The target is the protein phosphatase PrpC from Peptostreptococcaceae: MRYEALSDIGNVRKVNEDFLGAELLDVSGKLTGIFVIADGMGGHNKGELASKIAVENTIKLLKEKIARGCSAEDTAFVIESIIKSYEDSNSKIMQMASNNAEYKGMGTTLTTAVILHNKLYIGNVGDSRCYIFRENKLQRLTNDNSLVQELVFKGLITEDEARVHPQRNLITRAVGLDEVLKVDIYENEVAKGDQILLTTDGLASMITSEDIQNVLTSSKSITDNCLVLVEKAKSNGGSDNISIINILI

The starting design is a 66-residue minibinder: QRIYEIYILKYNETILLLLIYDVNENIFRARVKDIDTGEYVEIEVTEEEFEQFKALFPRIVREQRQ

The predicted pose of the binder on its target:
Amino acid sequence: MRYEALSDIGNVRKVNEDFLGAELLDVSGKLTGIFVIADGMGGHNKGELASKIAVENTIKLLKEKIARGCSAEDTAFVIESIIKSYEDSNSKIMQMASNNAEYKGMGTTLTTAVILHNKLYIGNVGDSRCYIFRENKLQRLTNDNSLVQELVFKGLITEDEARVHPQRNLITRAVGLDEVLKVDIYENEVAKGDQILLTTDGLASMITSEDIQNVLTSSKSITDNCLVLVEKAKSNGGSDNISIINILI
Amino acid sequence: QRIYEIYILKYNETILLLLIYDVNENIFRARVKDIDTGEYVEIEVTEEEFEQFKALFPRIVREQRQ
């Protein structure tokens, strides 16, 4: 298992409020990966602190828990570790905001991938995304926690209408904003040759899923995929921060 | 793909409340967990009971101008 990661401010923003982290661990002779990506928010650059806290704290706790409990077949343990890390990160951001009026209202998206043996565990809050690329096909594994995605699920608008909706930038969940947190957990099987892609919305807002699929299909290795994808997003406007983790299984 | 929707509420410094929906099996669970020991009690609940507990979890919509 190998990975590449890139976070780019884009062409327009003055601050990068995205944050990412990645850890590879040897757990009982098997390689485990922890990958976290976050898109910070709150105005006046408060989002860069929120995303950093969430990513660093989540990686720290997952690393500690997974290193301690190295059972190869413990799906419940990995899922529980993600839940606890998200609750703790939410509390830490809220506590920071409550202790400092400058940070009131800061929050972040948070998307985590844990790869252990042949399993992929995903935790998600917000509209950052996880995809799998397998057999030259890109598949999104996560649902966006956004107003437009809720409207699509309710049958009030189409997917095409959601892409151009005036309120497409409204999210319905974030880490650090509320004592109550709703986390979506996904479990998938993975195999050698699969690629996992974590991204903030700065990529998908500028280029299509077909564009992403074509880059990955044309690639000889993962070495330049993040750079090619970021440059494509910037060529198409680069209006937001752009962050990517690409993982080869 | 297995999918879980999990609602998390820190009730106090010691107790964590979880509502867990197993999407694939359509099973609804409620868990009360001691934060300090990690011990918990979990019960399967009806969809109606789950929805009643879920009503305690307010929704917030936030603008994410990126």

The site centres on a target strand, L181 to N188, which pairs with the binder's first strand through backbone hydrogen bonds. Beside it, a target helix offers nonpolar I79 and I83 among charged E80, K84 and E87, and a loop presents E179 and V180. All structures and binding effects described here are computed predictions, not experimental measurements.

What does Q66R do at the binder's last residue, where glutamine makes a backbone hydrogen bond with target R13? The variant is predicted to bind far more weakly than the start, our working design. No reliable pose emerges, though repulsion between the two arginines is plausible.

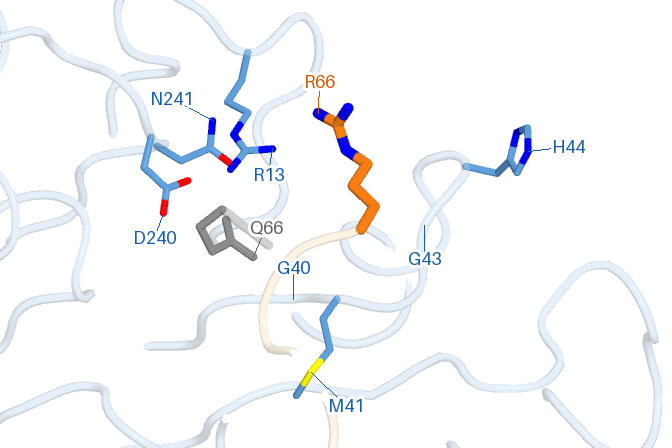
Q66R near target R13, H44 and D240, with the old side chain gray, the new one orange and target residues blue. Each close-up shows one of several predicted models, with close polar atoms joined by dashes; some don't hold up in repeat predictions, and the text doesn't count them.

What about Q64L, in the binder's helix? Q64 hydrogen-bonds to target D127, pairs backbones with N169 and rests against I171. The mutation is expected to reduce affinity sharply. Its placement is uncertain, but leucine's side chain cannot form a hydrogen bond, which may be the cost.

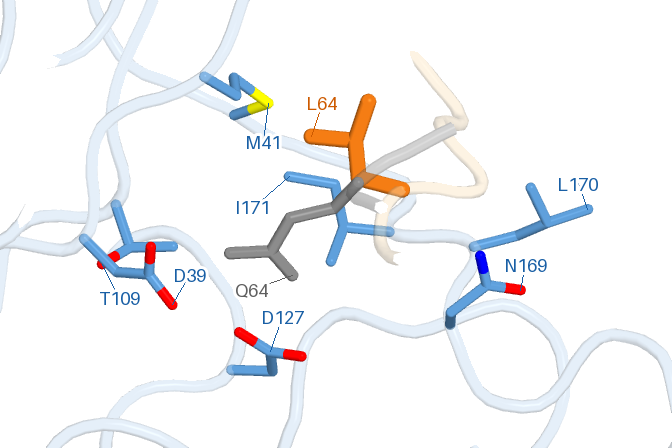
Q64L with target D127, N169 and I171.

Does R2H matter, when R2 holds target E187 backbone to backbone? It gives a much poorer predicted binder with no dependable pose. Histidine offers the same backbone groups, so that contact does not explain the result.

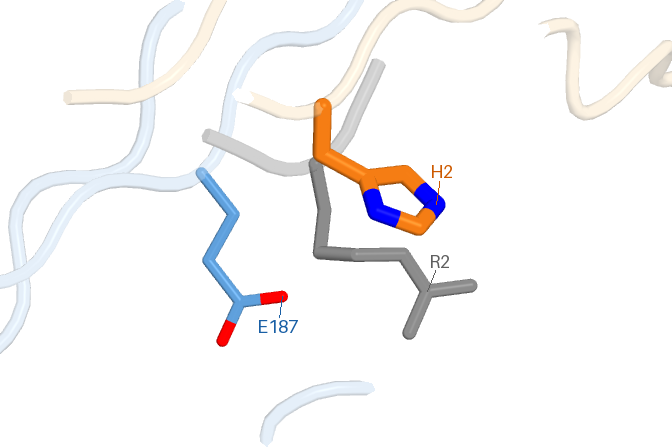
R2H beside target E187.

How does Y4I+I8F+R65W fare? In the paired strand, Y4 lies against target I79 and I185, and I8 against target I83, E87 and L181; in the helix, R65 grazes target R13 and N169. Predicted binding is far weaker, and the pose is unresolved. Phenylalanine might crowd its neighbours, but any of the mutations could be responsible.

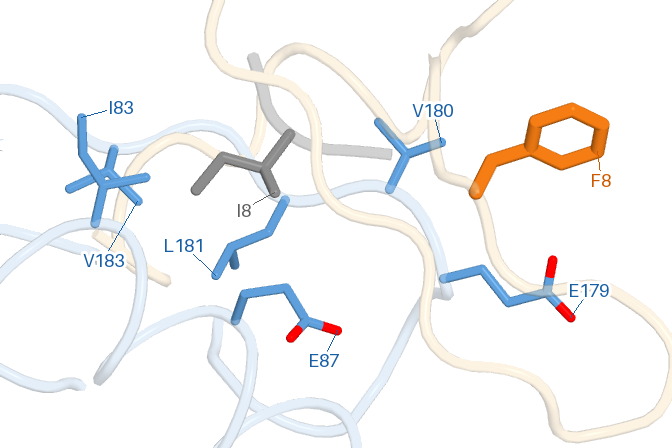
I8F among target I83, E87 and L181.

What if R2Y puts an aromatic ring on the residue paired with target E187? A large reduction in affinity is expected. With no trustworthy complex to inspect, the cause stays open.

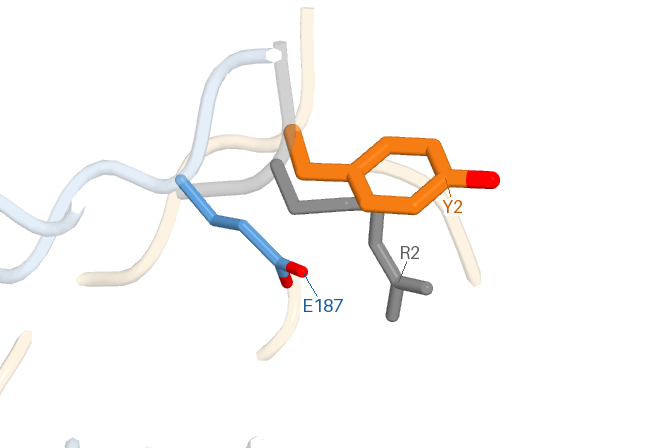
R2Y beside target E187.

What follows from Y7F+K33R+E63R? Y7 hydrogen-bonds to target K182, K33 forms a salt bridge with target E80, and E63 touches target L170. This is a far poorer predicted binder, and it cannot be placed reliably. Losing the tyrosine hydroxyl or reversing the charge at 63 could matter, but the round does not separate the effects.

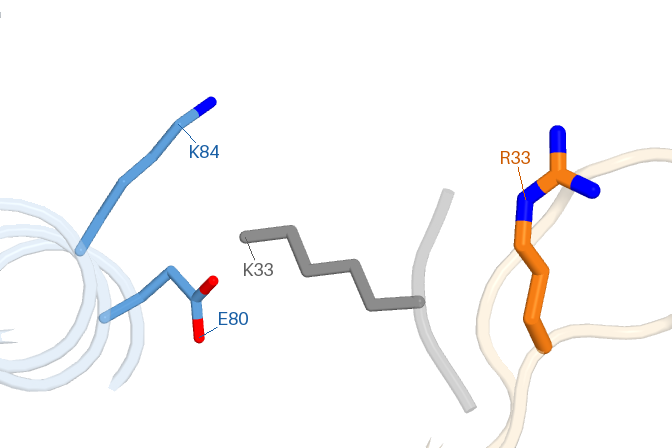
K33R with target E80 and K84.

How does the first strand respond to I3F+E5Y+I6W? I3 touches target Y186, E5 pairs its charge with target K182, and I6 sits against target I83 and I185. The variant is predicted to bind much more weakly, without a settled pose. Added bulk and the missing salt bridge are both possible causes.

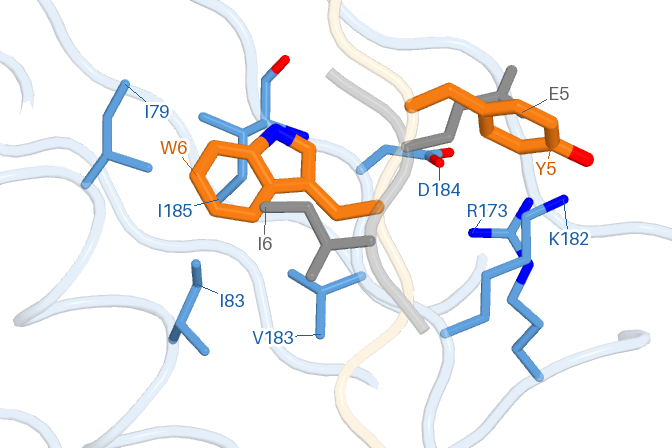
I6W and E5Y with target I83, K182 and I185.

What happens when Q1M+Q64R+Q66R changes both ends? Q1 hydrogen-bonds with target L141 and N188, Q64 with target D127 and N169, and Q66 with target R13. Expected affinity falls steeply, and no clear arrangement appears. Q66R alone had a similar effect, so the other two are hard to judge.

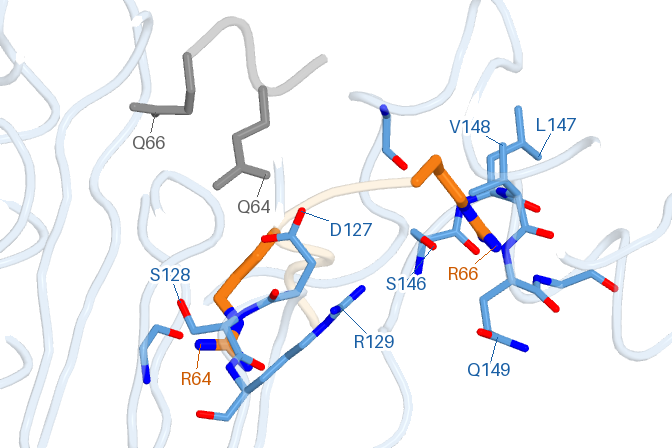
Q64R and Q66R with target D127, E150 and L170.

And R2V, which puts a strand-favoring residue opposite target E187? Predicted binding is again far weaker, with the pose undetermined. Histidine, tyrosine and valine all fare alike, suggesting that arginine's charge or length contributes something beyond the backbone pairing.

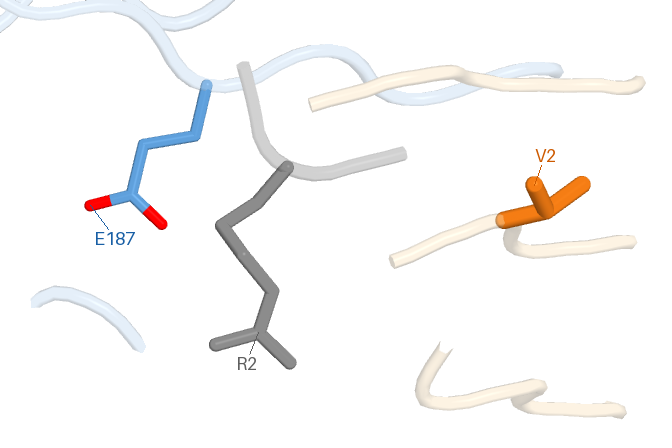
R2V beside target E187.

What does K33Q do in the binder's third strand, where lysine makes the salt bridge to target E80? It is expected to enhance affinity greatly, and the variant becomes the working design. Q33 hydrogen-bonds to E80 and the pose shifts: binder I35 gains a backbone hydrogen bond with target K84, V61 meets target E179, and I8 loses its packing against target L181. A neutral amide may suit a patch holding both E80 and positive K84.

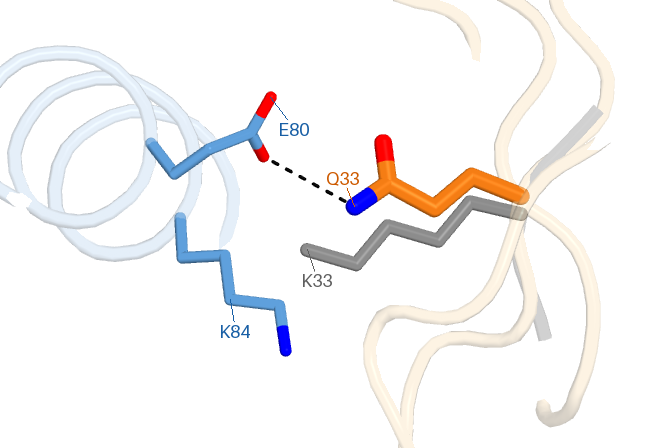
K33Q with target E80 and K84.

What comes of I8V, which trims a residue lying against target I83 and E87? The variant is predicted to bind more tightly and is carried forward. V8 keeps those contacts and the backbone pairing, and packs against target L181, while binder I6 loses touch with target I185. The smaller side chain probably seats more easily.

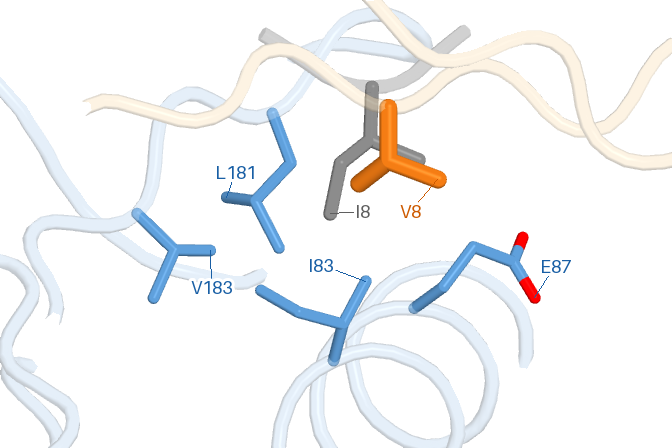
I8V among target I83, E87 and L181.

Does E13D register, in a binder loop with no lasting target contact? It yields a poorer predicted binder, so E13 stays. Aspartate makes no steady contact either, while binder L9 gains target V180 and V61 loses target E179. The effect is presumably indirect.

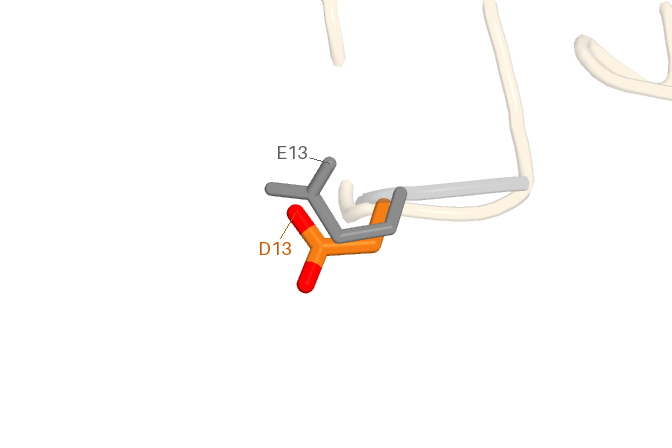
E13D, with no target residue close enough to draw.

Where does I3Y+I6E+R65N lead? In the working design, I3 touches target Y186, I6 touches target I83, and R65 now forms a salt bridge with target E179. The combination is expected to reduce affinity greatly and leaves no credible pose. A carboxylate in a nonpolar patch is a likely burden, though losing the salt bridge could also account for it.

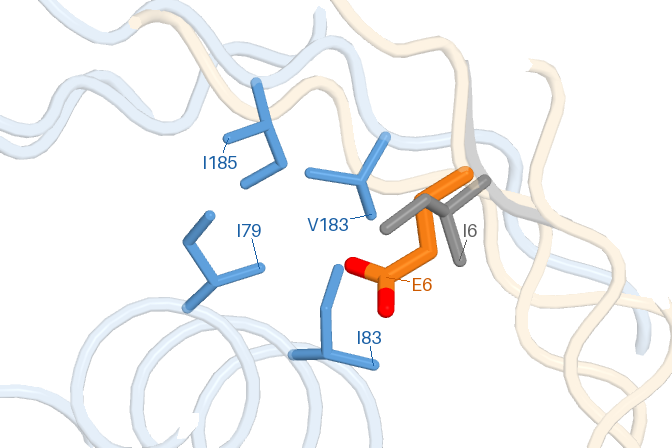
I6E among target I79, I83, V183 and I185.

What does R65G do by itself to the partner of target E179? The result is a much poorer predicted binder, and R65 stays. Glycine only brushes target R13. It cannot make the salt bridge, and its flexibility may also fray the helix.

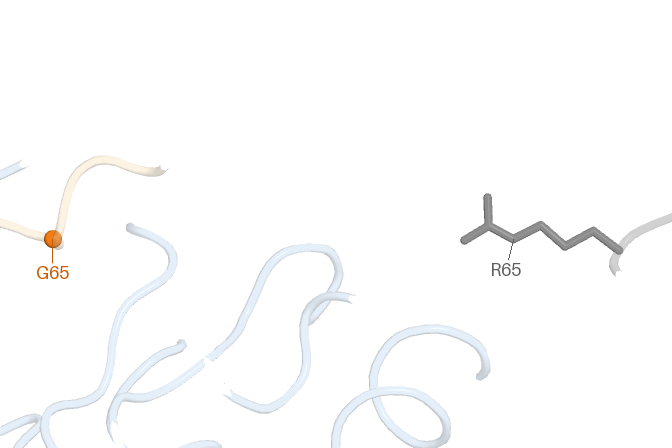
R65G, with no target residue within drawing range.

How about D34S+P58A+V61A? D34 grazes target K84, P58 has no steady partner, and V61 leans on target E179. Predicted binding is tighter, and all three join the working design. S34 has no lasting contact, A58 lightly touches target V180, and A61 stays against E179. Binder Y7 and L9 gain packing with target V180, and R65 with target E179. Replacing proline may steady the helix, but no mutation can be credited alone.

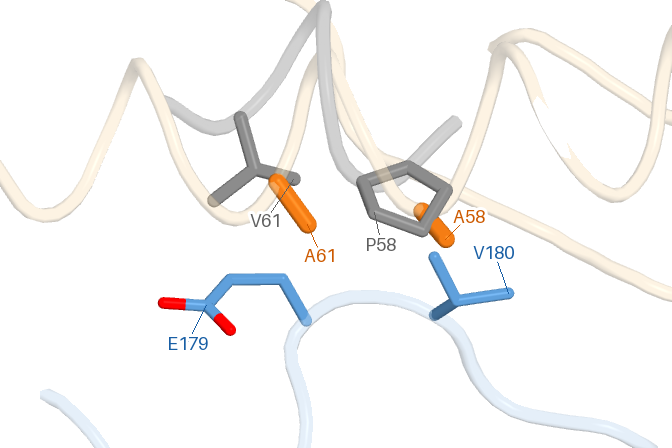
V61A and P58A with target E179 and V180.

What changes with I3V, which shortens the side chain resting on target Y186? Predicted affinity is essentially unchanged, and the working design keeps I3. Valine still reaches Y186, so the extra carbon appears dispensable.

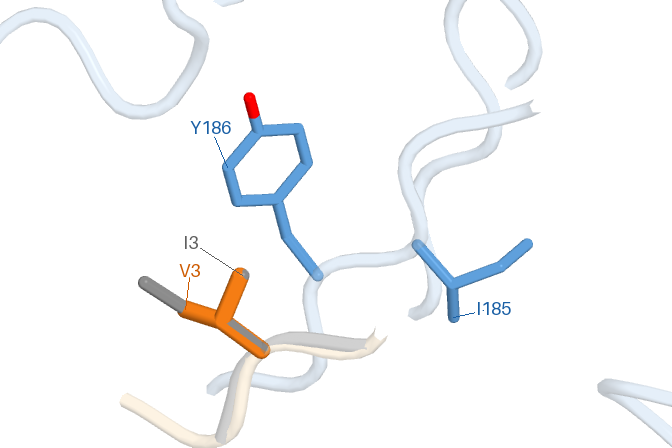
I3V with target I185 and Y186.

The best design of the series carries I8V+K33Q+D34S+P58A+V61A and is predicted to bind far more tightly than the start: QRIYEIYVLKYNETILLLLIYDVNENIFRARVQSIDTGEYVEIEVTEEEFEQFKALFARIAREQRQ

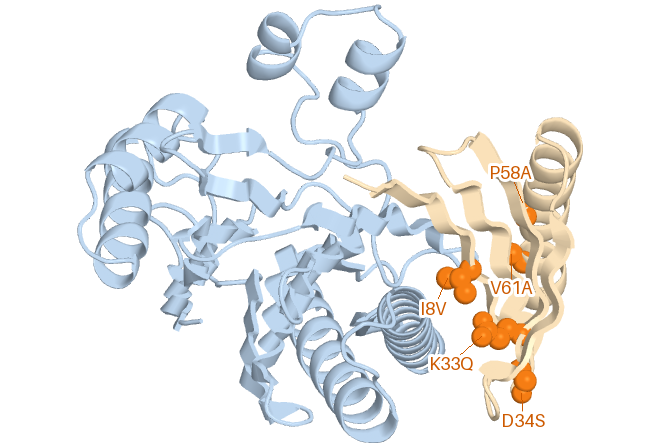
The final complex, with the target pale blue, the binder pale orange and side chains that differ from the start as orange spheres.

So what does this target want? The predictions favor a binder strand paired with target L181 to E187 through the backbones of positions 2, 4, 6 and 8. Along it, they favor arginine at 2, isoleucine or valine at 3, tyrosine at 4 against target I79 and I185, and branched nonpolar I6 and V8 against target I83. In the final model, binder Q1 hydrogen-bonds to target L141 and N188, while E5 and Y7 hold target K182.

Beyond that strand, the favored design has R31 paired with target E80 and neutral glutamine at 33, although the Q33 hydrogen bond is not among the final contacts. Binder L9, F57 and A61 cover the target's E179 and V180 loop, with R65 supplying a positive partner for E179. The predictions disfavor replacing R2, putting glycine at 65 or shortening E13, and, in the starting design, Q64L and Q66R. Extra aromatic bulk along the first strand and a charge at 6 also look unfavorable, though that evidence comes only from combined mutations.